A tryptophan on one of the target's helices, with a proline and a tyrosine nearby, offers a binder a broad, largely nonpolar surface. The target is an rRNA (guanine-N(1)-)-methyltransferase from Paenibacillus, possibly just one domain of it.

Target sequence: MSTTTKKMILAGLMAANPRLFCCPLCASPMSLTEYKSLICSNHHCFDLARNGYINLLSRPAGGKYGKELFASRKAIVNGGFFEPVDTYISGLIAGRKLAGNGPHRILDAGCGEGSHLAAIQELAAAGPHQSLLGVGLDISKEGIALAAKNNNASTLWCVGDLAHSPFGSGQFHTILNILSPSNYAEFQRLLTADGRVIKVIPGQNYLQELRELLYGRSSRQQPNADSEIRERFSETFEITEARHFQYKVSLQPPLLQQLVRMTPLSWAAAQNKLQTVLQLNELEISVDLSVLEGRKLPS

The starting design is a helical minibinder of 83 residues: MERLSSKELREEVRRIVKEDFPGASENAIESAYEFVRNWYLDIEEFEAIVKYVKEKAEKDIKNGEIKDSDAYKYIIRLAKLIL

The two are predicted to dock like this:
Amino acid sequence: MSTTTKKMILAGLMAANPRLFCCPLCASPMSLTEYKSLICSNHHCFDLARNGYINLLSRPAGGKYGKELFASRKAIVNGGFFEPVDTYISGLIAGRKLAGNGPHRILDAGCGEGSHLAAIQELAAAGPHQSLLGVGLDISKEGIALAAKNNNASTLWCVGDLAHSPFGSGQFHTILNILSPSNYAEFQRLLTADGRVIKVIPGQNYLQELRELLYGRSSRQQPNADSEIRERFSETFEITEARHFQYKVSLQPPLLQQLVRMTPLSWAAAQNKLQTVLQLNELEISVDLSVLEGRKLPS
Amino acid sequence: MERLSSKELREEVRRIVKEDFPGASENAIESAYEFVRNWYLDIEEFEAIVKYVKEKAEKDIKNGEIKDSDAYKYIIRLAKLIL
Repeated sequence: MSTTTKKMILAGLMAANPRLFCCPLCASPMSLTEYKSLICSNHHCFDLARNGYINLLSRPAGGKYGKELFASRKAIVNGGFFEPVDTYISGLIAGRKLAGNGPHRILDAGCGEGSHLAAIQELAAAGPHQSLLGVGLDISKEGIALAAKNNNASTLWCVGDLAHSPFGSGQFHTILNILSPSNYAEFQRLLTADGRVIKVIPGQNYLQELRELLYGRSSRQQPNADSEIRERFSETFEITEARHFQYKVSLQPPLLQQLVRMTPLSWAAAQNKLQTVLQLNELEISVDLSVLEGRKLPS
Repeated sequence: MERLSSKELREEVRRIVKEDFPGASENAIESAYEFVRNWYLDIEEFEAIVKYVKEKAEKDIKNGEIKDSDAYKYIIRLAKLIL
């Protein structure tokens, strides 16, 4: 009995989903060739990486940026920091009834190192009757390489640009947009007619204790009118579910330092305040997140 | 009261991003605007963050890890580093 490689698993998932990819350069359909390469009708060729991902960027985006940051993100997600949110999302996915016989195809748009998608997919797969195909898209090769290393047999890991995504129209039943940039026109193109977007946005109190320590500002919630981000989402999608999460997580070293390392709030902070936070042996952190599920508006 | 309107805030985000990343696409600017709104940043905080991102991009360009024409993509990566 031969050992199945990550490259062979990736190729198998692609072969089972022959309409999934289109060329990021010319938008032509792509075919898997010799279980080694995606090749489009105009002969643009993209090789499968031996570690079980494919790079579909038309131009290199960057080198080693964020490798340690992605490891910190993995530790934070795997430590349960987002568990209530990931569990809720998995329930939304598992509760879907889909027409047709193929798998429930889930795109994580901006998946980073893939821990959210992996957790959600694992929890949703415990539900009955429906196979899942996870697809993680991120512009960062470092994130995708880490995601592929951790191996999820039902997941395609892709390096690509959401602005020129390498997927055919109407291929995804669910798009995850978790604390990452959005492109609603591309989401509409990628979704099936009955498809849904699940968007996660931070609230005003997200990580407020860290903000107070780093900047010395009051962390008290300033009343805001409805978020412009929520309003713009609803111009494109009909909101079918909305849920607000507000809870606290106590972090100790090394997770506390990993959270600080992965947040842009630390980048502009005064060095003395940053060092004070990094020396703490515990900090209780507020999680303030909203989850929106939206479907395509009727035409 | 010195809060910017949504239009004024979007204009300031564009100015700050374009100053350090003149090749930034409209999608990158909109991503930056969403980032500012979602994190409730003021302009000075955002400007400091963009300068940090530019310094990182300049280092990576010098080391041959990215091309200057692709540096604006680091603005798109901002939100992904909080996940």

Every structure and every effect on binding described here comes from computation, not experiment. Each mutant is made from the running best and compared with it, and all replacements are in the binder.

Following p.Glu65Trp, the complex is predicted to be about as stable as before. This loop glutamate only grazes target Lys64, and tryptophan likewise just brushes Gly62 and Gly63. The large ring apparently finds nowhere to settle, and the starting design stays.

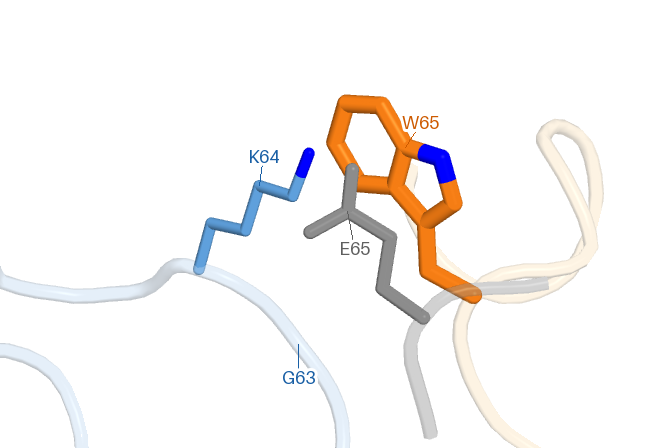
Close-up of p.Glu65Trp near target Gly63 and Lys64, with the old side chain gray, the new one orange and target residues blue. Only one of the repeated predictions is pictured each time, with dashes for its possible hydrogen bonds; a bond that most other predictions lack is treated as absent in the text.

As I read the prediction, p.Arg37Lys with p.Leu83Ala is a non-event for binding. In helix 2, Arg37 skims target Glu228 and Ile229, whereas lysine forms a salt bridge with Glu228 and meets Gln222 and Ala225. At the C-terminus, alanine loosens leucine's contact with target Leu179. The effects may cancel or both be small, and neither replacement is kept.

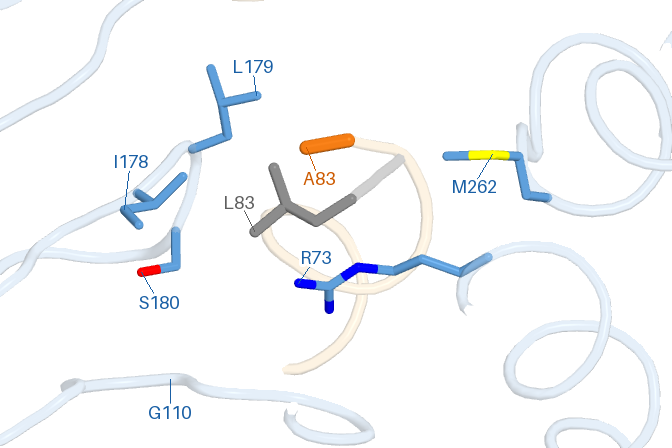
Close-up of p.Leu83Ala with target Leu179, Ser180 and Met262.

The p.Tyr40Phe mutation is predicted to leave affinity essentially intact. Tyr40, in the loop after helix 2, lies against target Gly203 and Gln204 and hydrogen-bonds to the Gln204 backbone and, through its own backbone, to Arg211. Phenylalanine loses those bonds but adds contact with Pro202 and Ala225. The hydroxyl seems dispensable, though tyrosine stays.

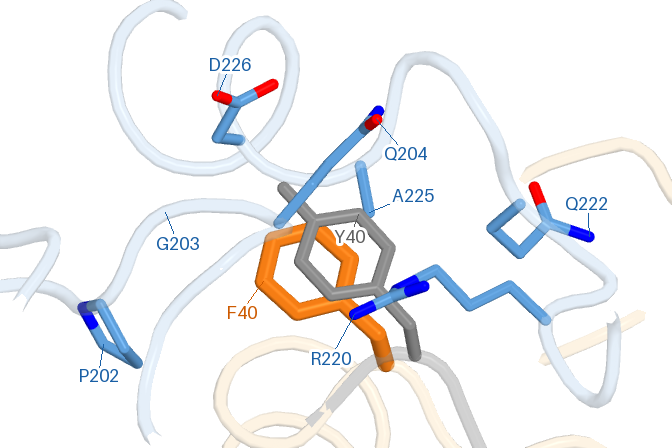
Close-up of p.Tyr40Phe with target Pro202, Gly203, Gln204 and Ala225.

For p.Ile66Val, the model reports practically unaltered binding. Loop residue Ile66 rests on target Gly62, which the shorter valine hardly reaches. New contacts appear elsewhere, including a salt bridge from binder Glu34 to target Lys199, but bring no net benefit. Isoleucine remains.

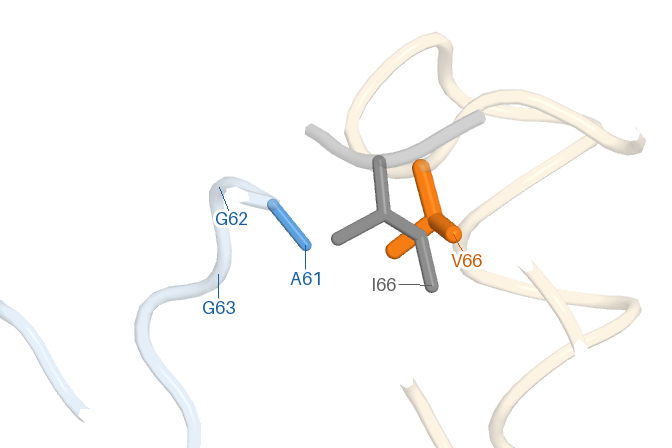
Close-up of p.Ile66Val with target Ala61, Gly62 and Gly63.

Once p.Leu81Met is introduced, the predicted interaction persists much as it was. Leu81, in helix 4, sits against target Tyr65 and Trp267, and flexible methionine also reaches Leu69 and Pro264. Touching more residues does not necessarily mean fitting better, and methionine is not adopted.

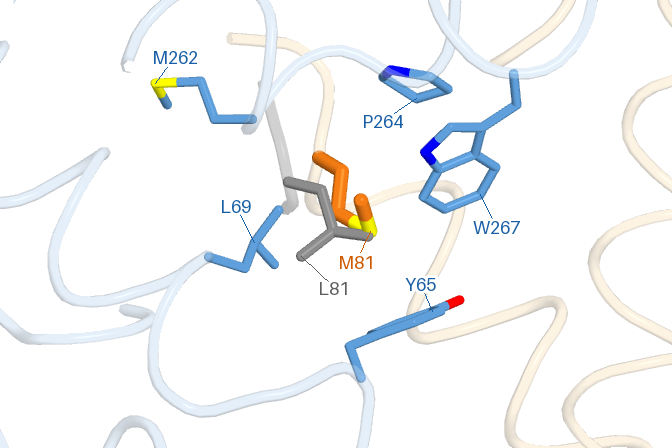
Close-up of p.Leu81Met with target Tyr65, Leu69, Pro264 and Trp267.

Following p.Tyr40Arg, the modelled complex is more stable. Arginine gives up tyrosine's hydrogen bonds but stays against target Gly203 and Gln204, hydrogen-bonds to the Pro202 backbone and forms a salt bridge with Asp226. Its long, positively charged side chain probably exploits an acidic partner that neither neutral ring could. This mutant becomes the running best.

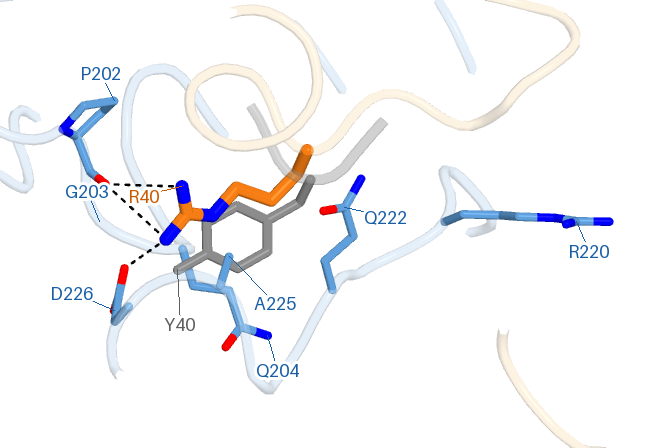
Close-up of p.Tyr40Arg with target Pro202, Gly203, Gln204 and Asp226.

The way I see the prediction, p.Glu34His is a large loss for binding. In the running best, Glu34 of helix 2 hydrogen-bonds to both the side chain and backbone of target Ser182. With histidine, the binder cannot be placed reliably, so its new contacts are unknown. The carboxylate is plausibly an anchor that a shorter, mostly neutral ring cannot replace, and it stays.

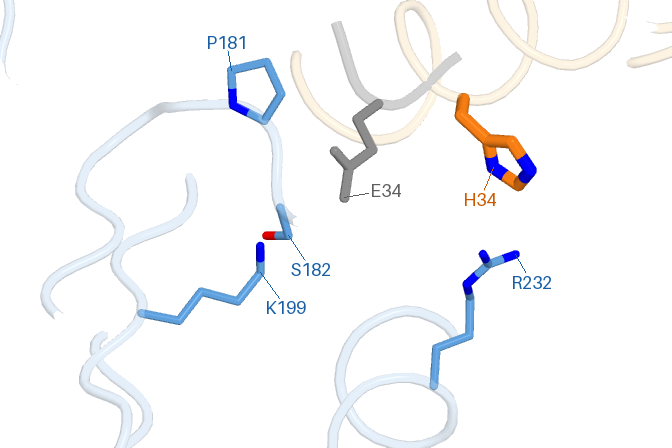
Close-up of p.Glu34His with target Pro181, Ser182, Lys199 and Arg232.

The p.Leu83Trp mutation is expected to spare affinity without improving it. Tryptophan keeps leucine's contact with target Leu179 and adds Ser180, while contacts elsewhere come and go: target Trp267, for example, loses binder Leu81 and gains Ile82. The C-terminus seems tolerant of size, and leucine is retained.

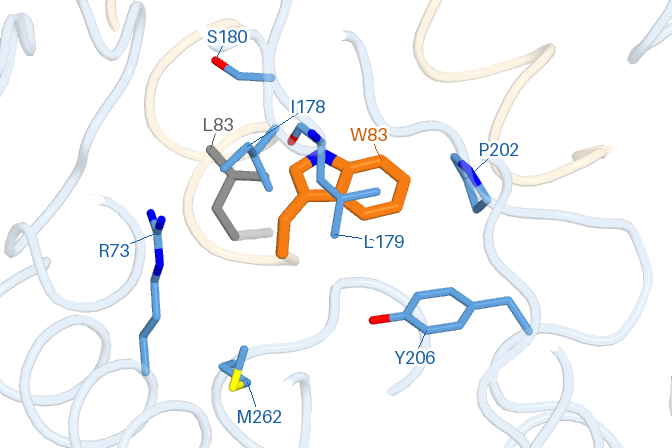
Close-up of p.Leu83Trp with target Leu179 and Ser180.

Model output for p.Trp39Val points to impaired binding. Trp39, at the end of helix 2, spans target Tyr206, Leu207, Pro264 and Leu265, and its backbone hydrogen-bonds to Arg211. Valine retains only Leu265. It is probably too small to cover this hydrophobic patch, and tryptophan stays.

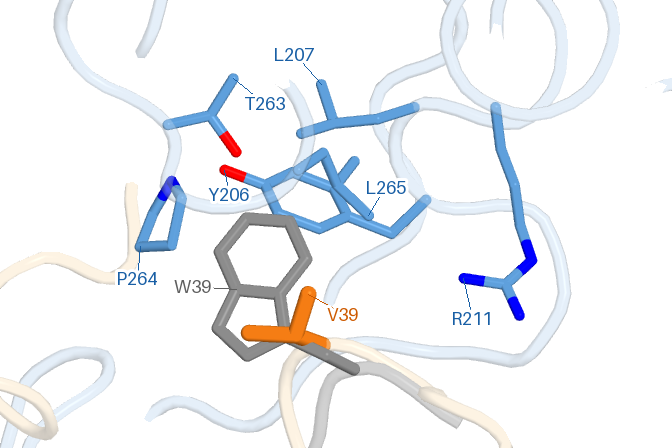
Close-up of p.Trp39Val with target Tyr206, Leu207, Arg211, Pro264 and Leu265.

Once p.Leu81Ala is introduced, the computed interaction is about as strong as before. Leucine now contacts target Leu69, Phe70 and Trp267, while alanine meets just Pro264. The salt bridge from binder Glu45 to target Arg211 also disappears. The contacts do not explain why these losses cost so little, and the running best is unchanged.

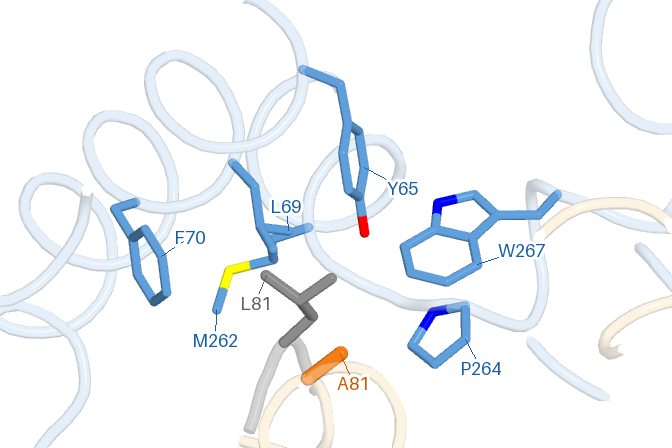
Close-up of p.Leu81Ala with target Leu69, Phe70, Pro264 and Trp267.

Following p.Glu45Gln and p.Leu81Phe together, the complex is predicted to be far more stable. In helix 3, glutamine trades glutamate's salt bridge with target Arg211 for contact with Tyr215. Phenylalanine meets the same target residues as leucine, Leu69, Phe70 and Trp267, and its flat ring may fit these largely aromatic surroundings better. Binder Arg40 also gains a hydrogen bond to the target's Gly203 backbone. Neither replacement is tested alone, so the credit belongs to the pair, and both enter the running best.

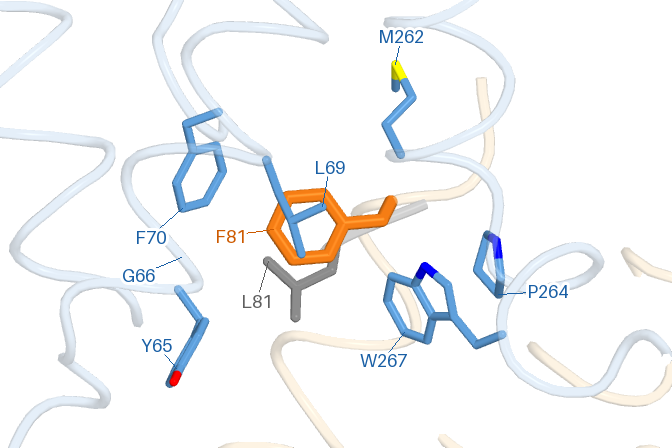
Close-up of p.Leu81Phe with target Leu69, Phe70, Pro264 and Trp267.

To my eye, the prediction makes p.Ile66Asp a loss for binding. Isoleucine by now only brushes target Ala61 and Gly62, and aspartate makes no lasting contact. Neighboring binder Glu65 loses target Gly63, and more distant binder contacts with target Ala163 and Pro181 lapse. So light a touch hardly explains the loss directly; perhaps the charge unsettles the binder's loop. Isoleucine stays.

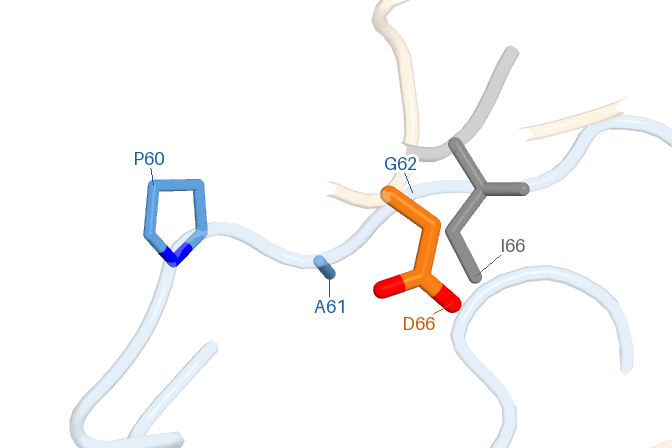
Close-up of p.Ile66Asp with target Pro60, Ala61 and Gly62.

Together, the p.Ile66Leu and p.Asp70Ser mutations compromise predicted affinity. Leucine loses isoleucine's faint contact with the target, and serine gives up the salt bridge between Asp70, in helix 4, and target Arg59. Binder Lys73 and Tyr74 also lose hydrogen bonds to the backbone of that target loop. The missing charge is a plausible cause, but leucine may contribute too. Both replacements are dropped.

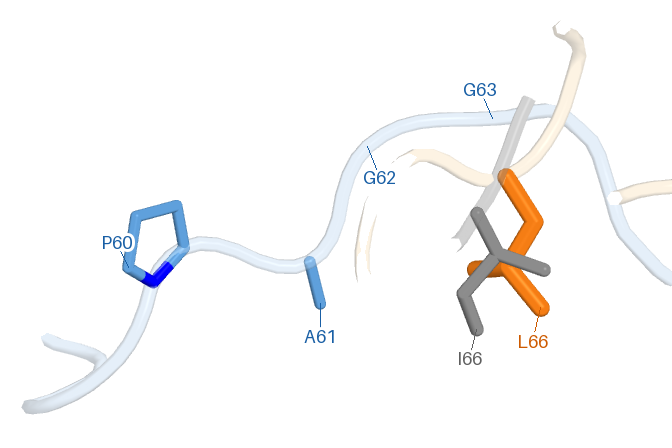
Close-up of p.Ile66Leu with target Pro60, Ala61, Gly62 and Gly63.

For p.Asn27His, the model indicates improved binding. Asn27, in helix 2, contacts target Ala163, and histidine extends this to Leu162, probably because its ring covers more nonpolar surface. Elsewhere, binder Arg10 gains a salt bridge with target Glu228, and binder Tyr33 and Arg37 settle against Glu228 and Ile229, respectively. Histidine joins the running best.

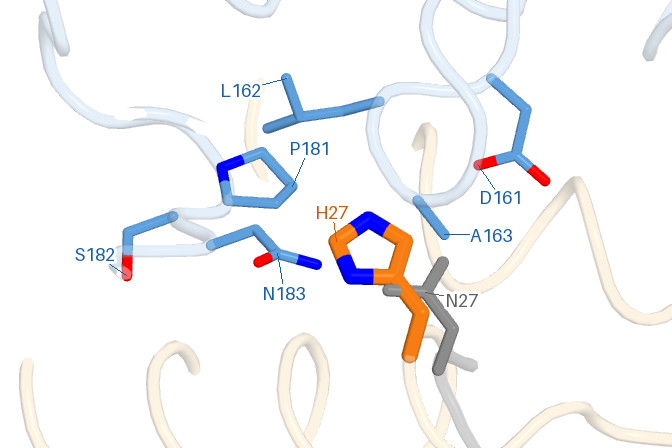
Close-up of p.Asn27His with target Leu162 and Ala163.

Once p.Arg40Tyr is introduced, restoring the original residue, the predicted interaction weakens sharply. Tyrosine still lies along target Gly203, Gln204 and Ala225 and hydrogen-bonds to the Gln204 backbone. It loses arginine's salt bridge with Asp226 and its bonds to the Pro202 and Gly203 backbone, and some helix 4 contacts lapse too. This supports the inference that arginine's charged tip matters, and arginine stays.

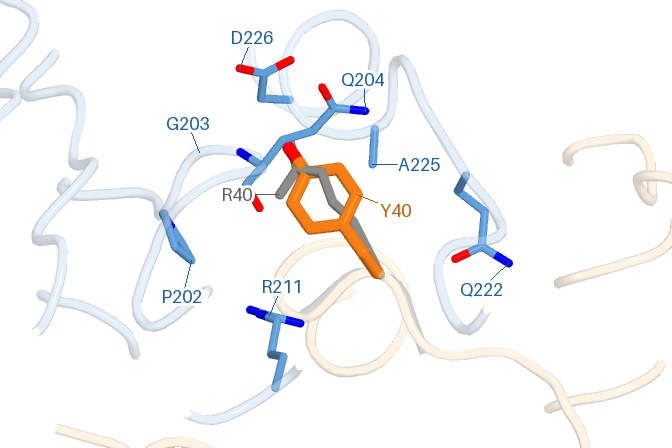
Close-up of p.Arg40Tyr with target Pro202, Gly203, Gln204 and Asp226.

The best design overall carries p.Asn27His, p.Tyr40Arg, p.Glu45Gln and p.Leu81Phe. It is predicted to bind far better than the start, with a confidently modelled interface.

Final sequence: MERLSSKELREEVRRIVKEDFPGASEHAIESAYEFVRNWRLDIEQFEAIVKYVKEKAEKDIKNGEIKDSDAYKYIIRLAKFIL

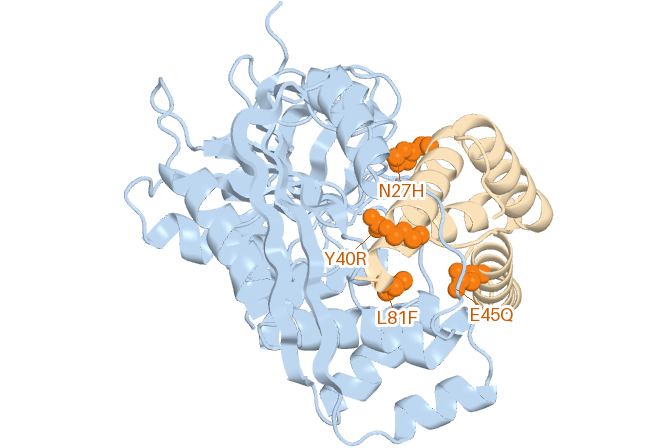
The whole final complex, with the target pale blue, the binder pale orange and side chains that differ from the start as orange spheres.

Against this target, the predictions favor well-placed charges alongside broad hydrophobic contact. Binder position 34 wants a carboxylate for target Ser182 and Lys199, position 39 a large aromatic for the patch around target Leu207, and position 40 an arginine that reaches target Asp226 and the Pro202–Gly203 backbone. Histidine suits position 27, beside target Leu162 and Ala163. Phe81, against target Leu69, Phe70, Pro264 and Trp267, is favored in combination with Gln45, against target Tyr215. Keeping Asp70 opposite target Arg59 looks prudent, though its effect is not isolated.

The predictions argue against histidine at binder position 34, shrinking Trp39 to valine, returning position 40 to tyrosine and putting aspartate at 66, where the branched, nonpolar isoleucine or valine serves. Adding bulk at 65 or 83 brings no predicted benefit.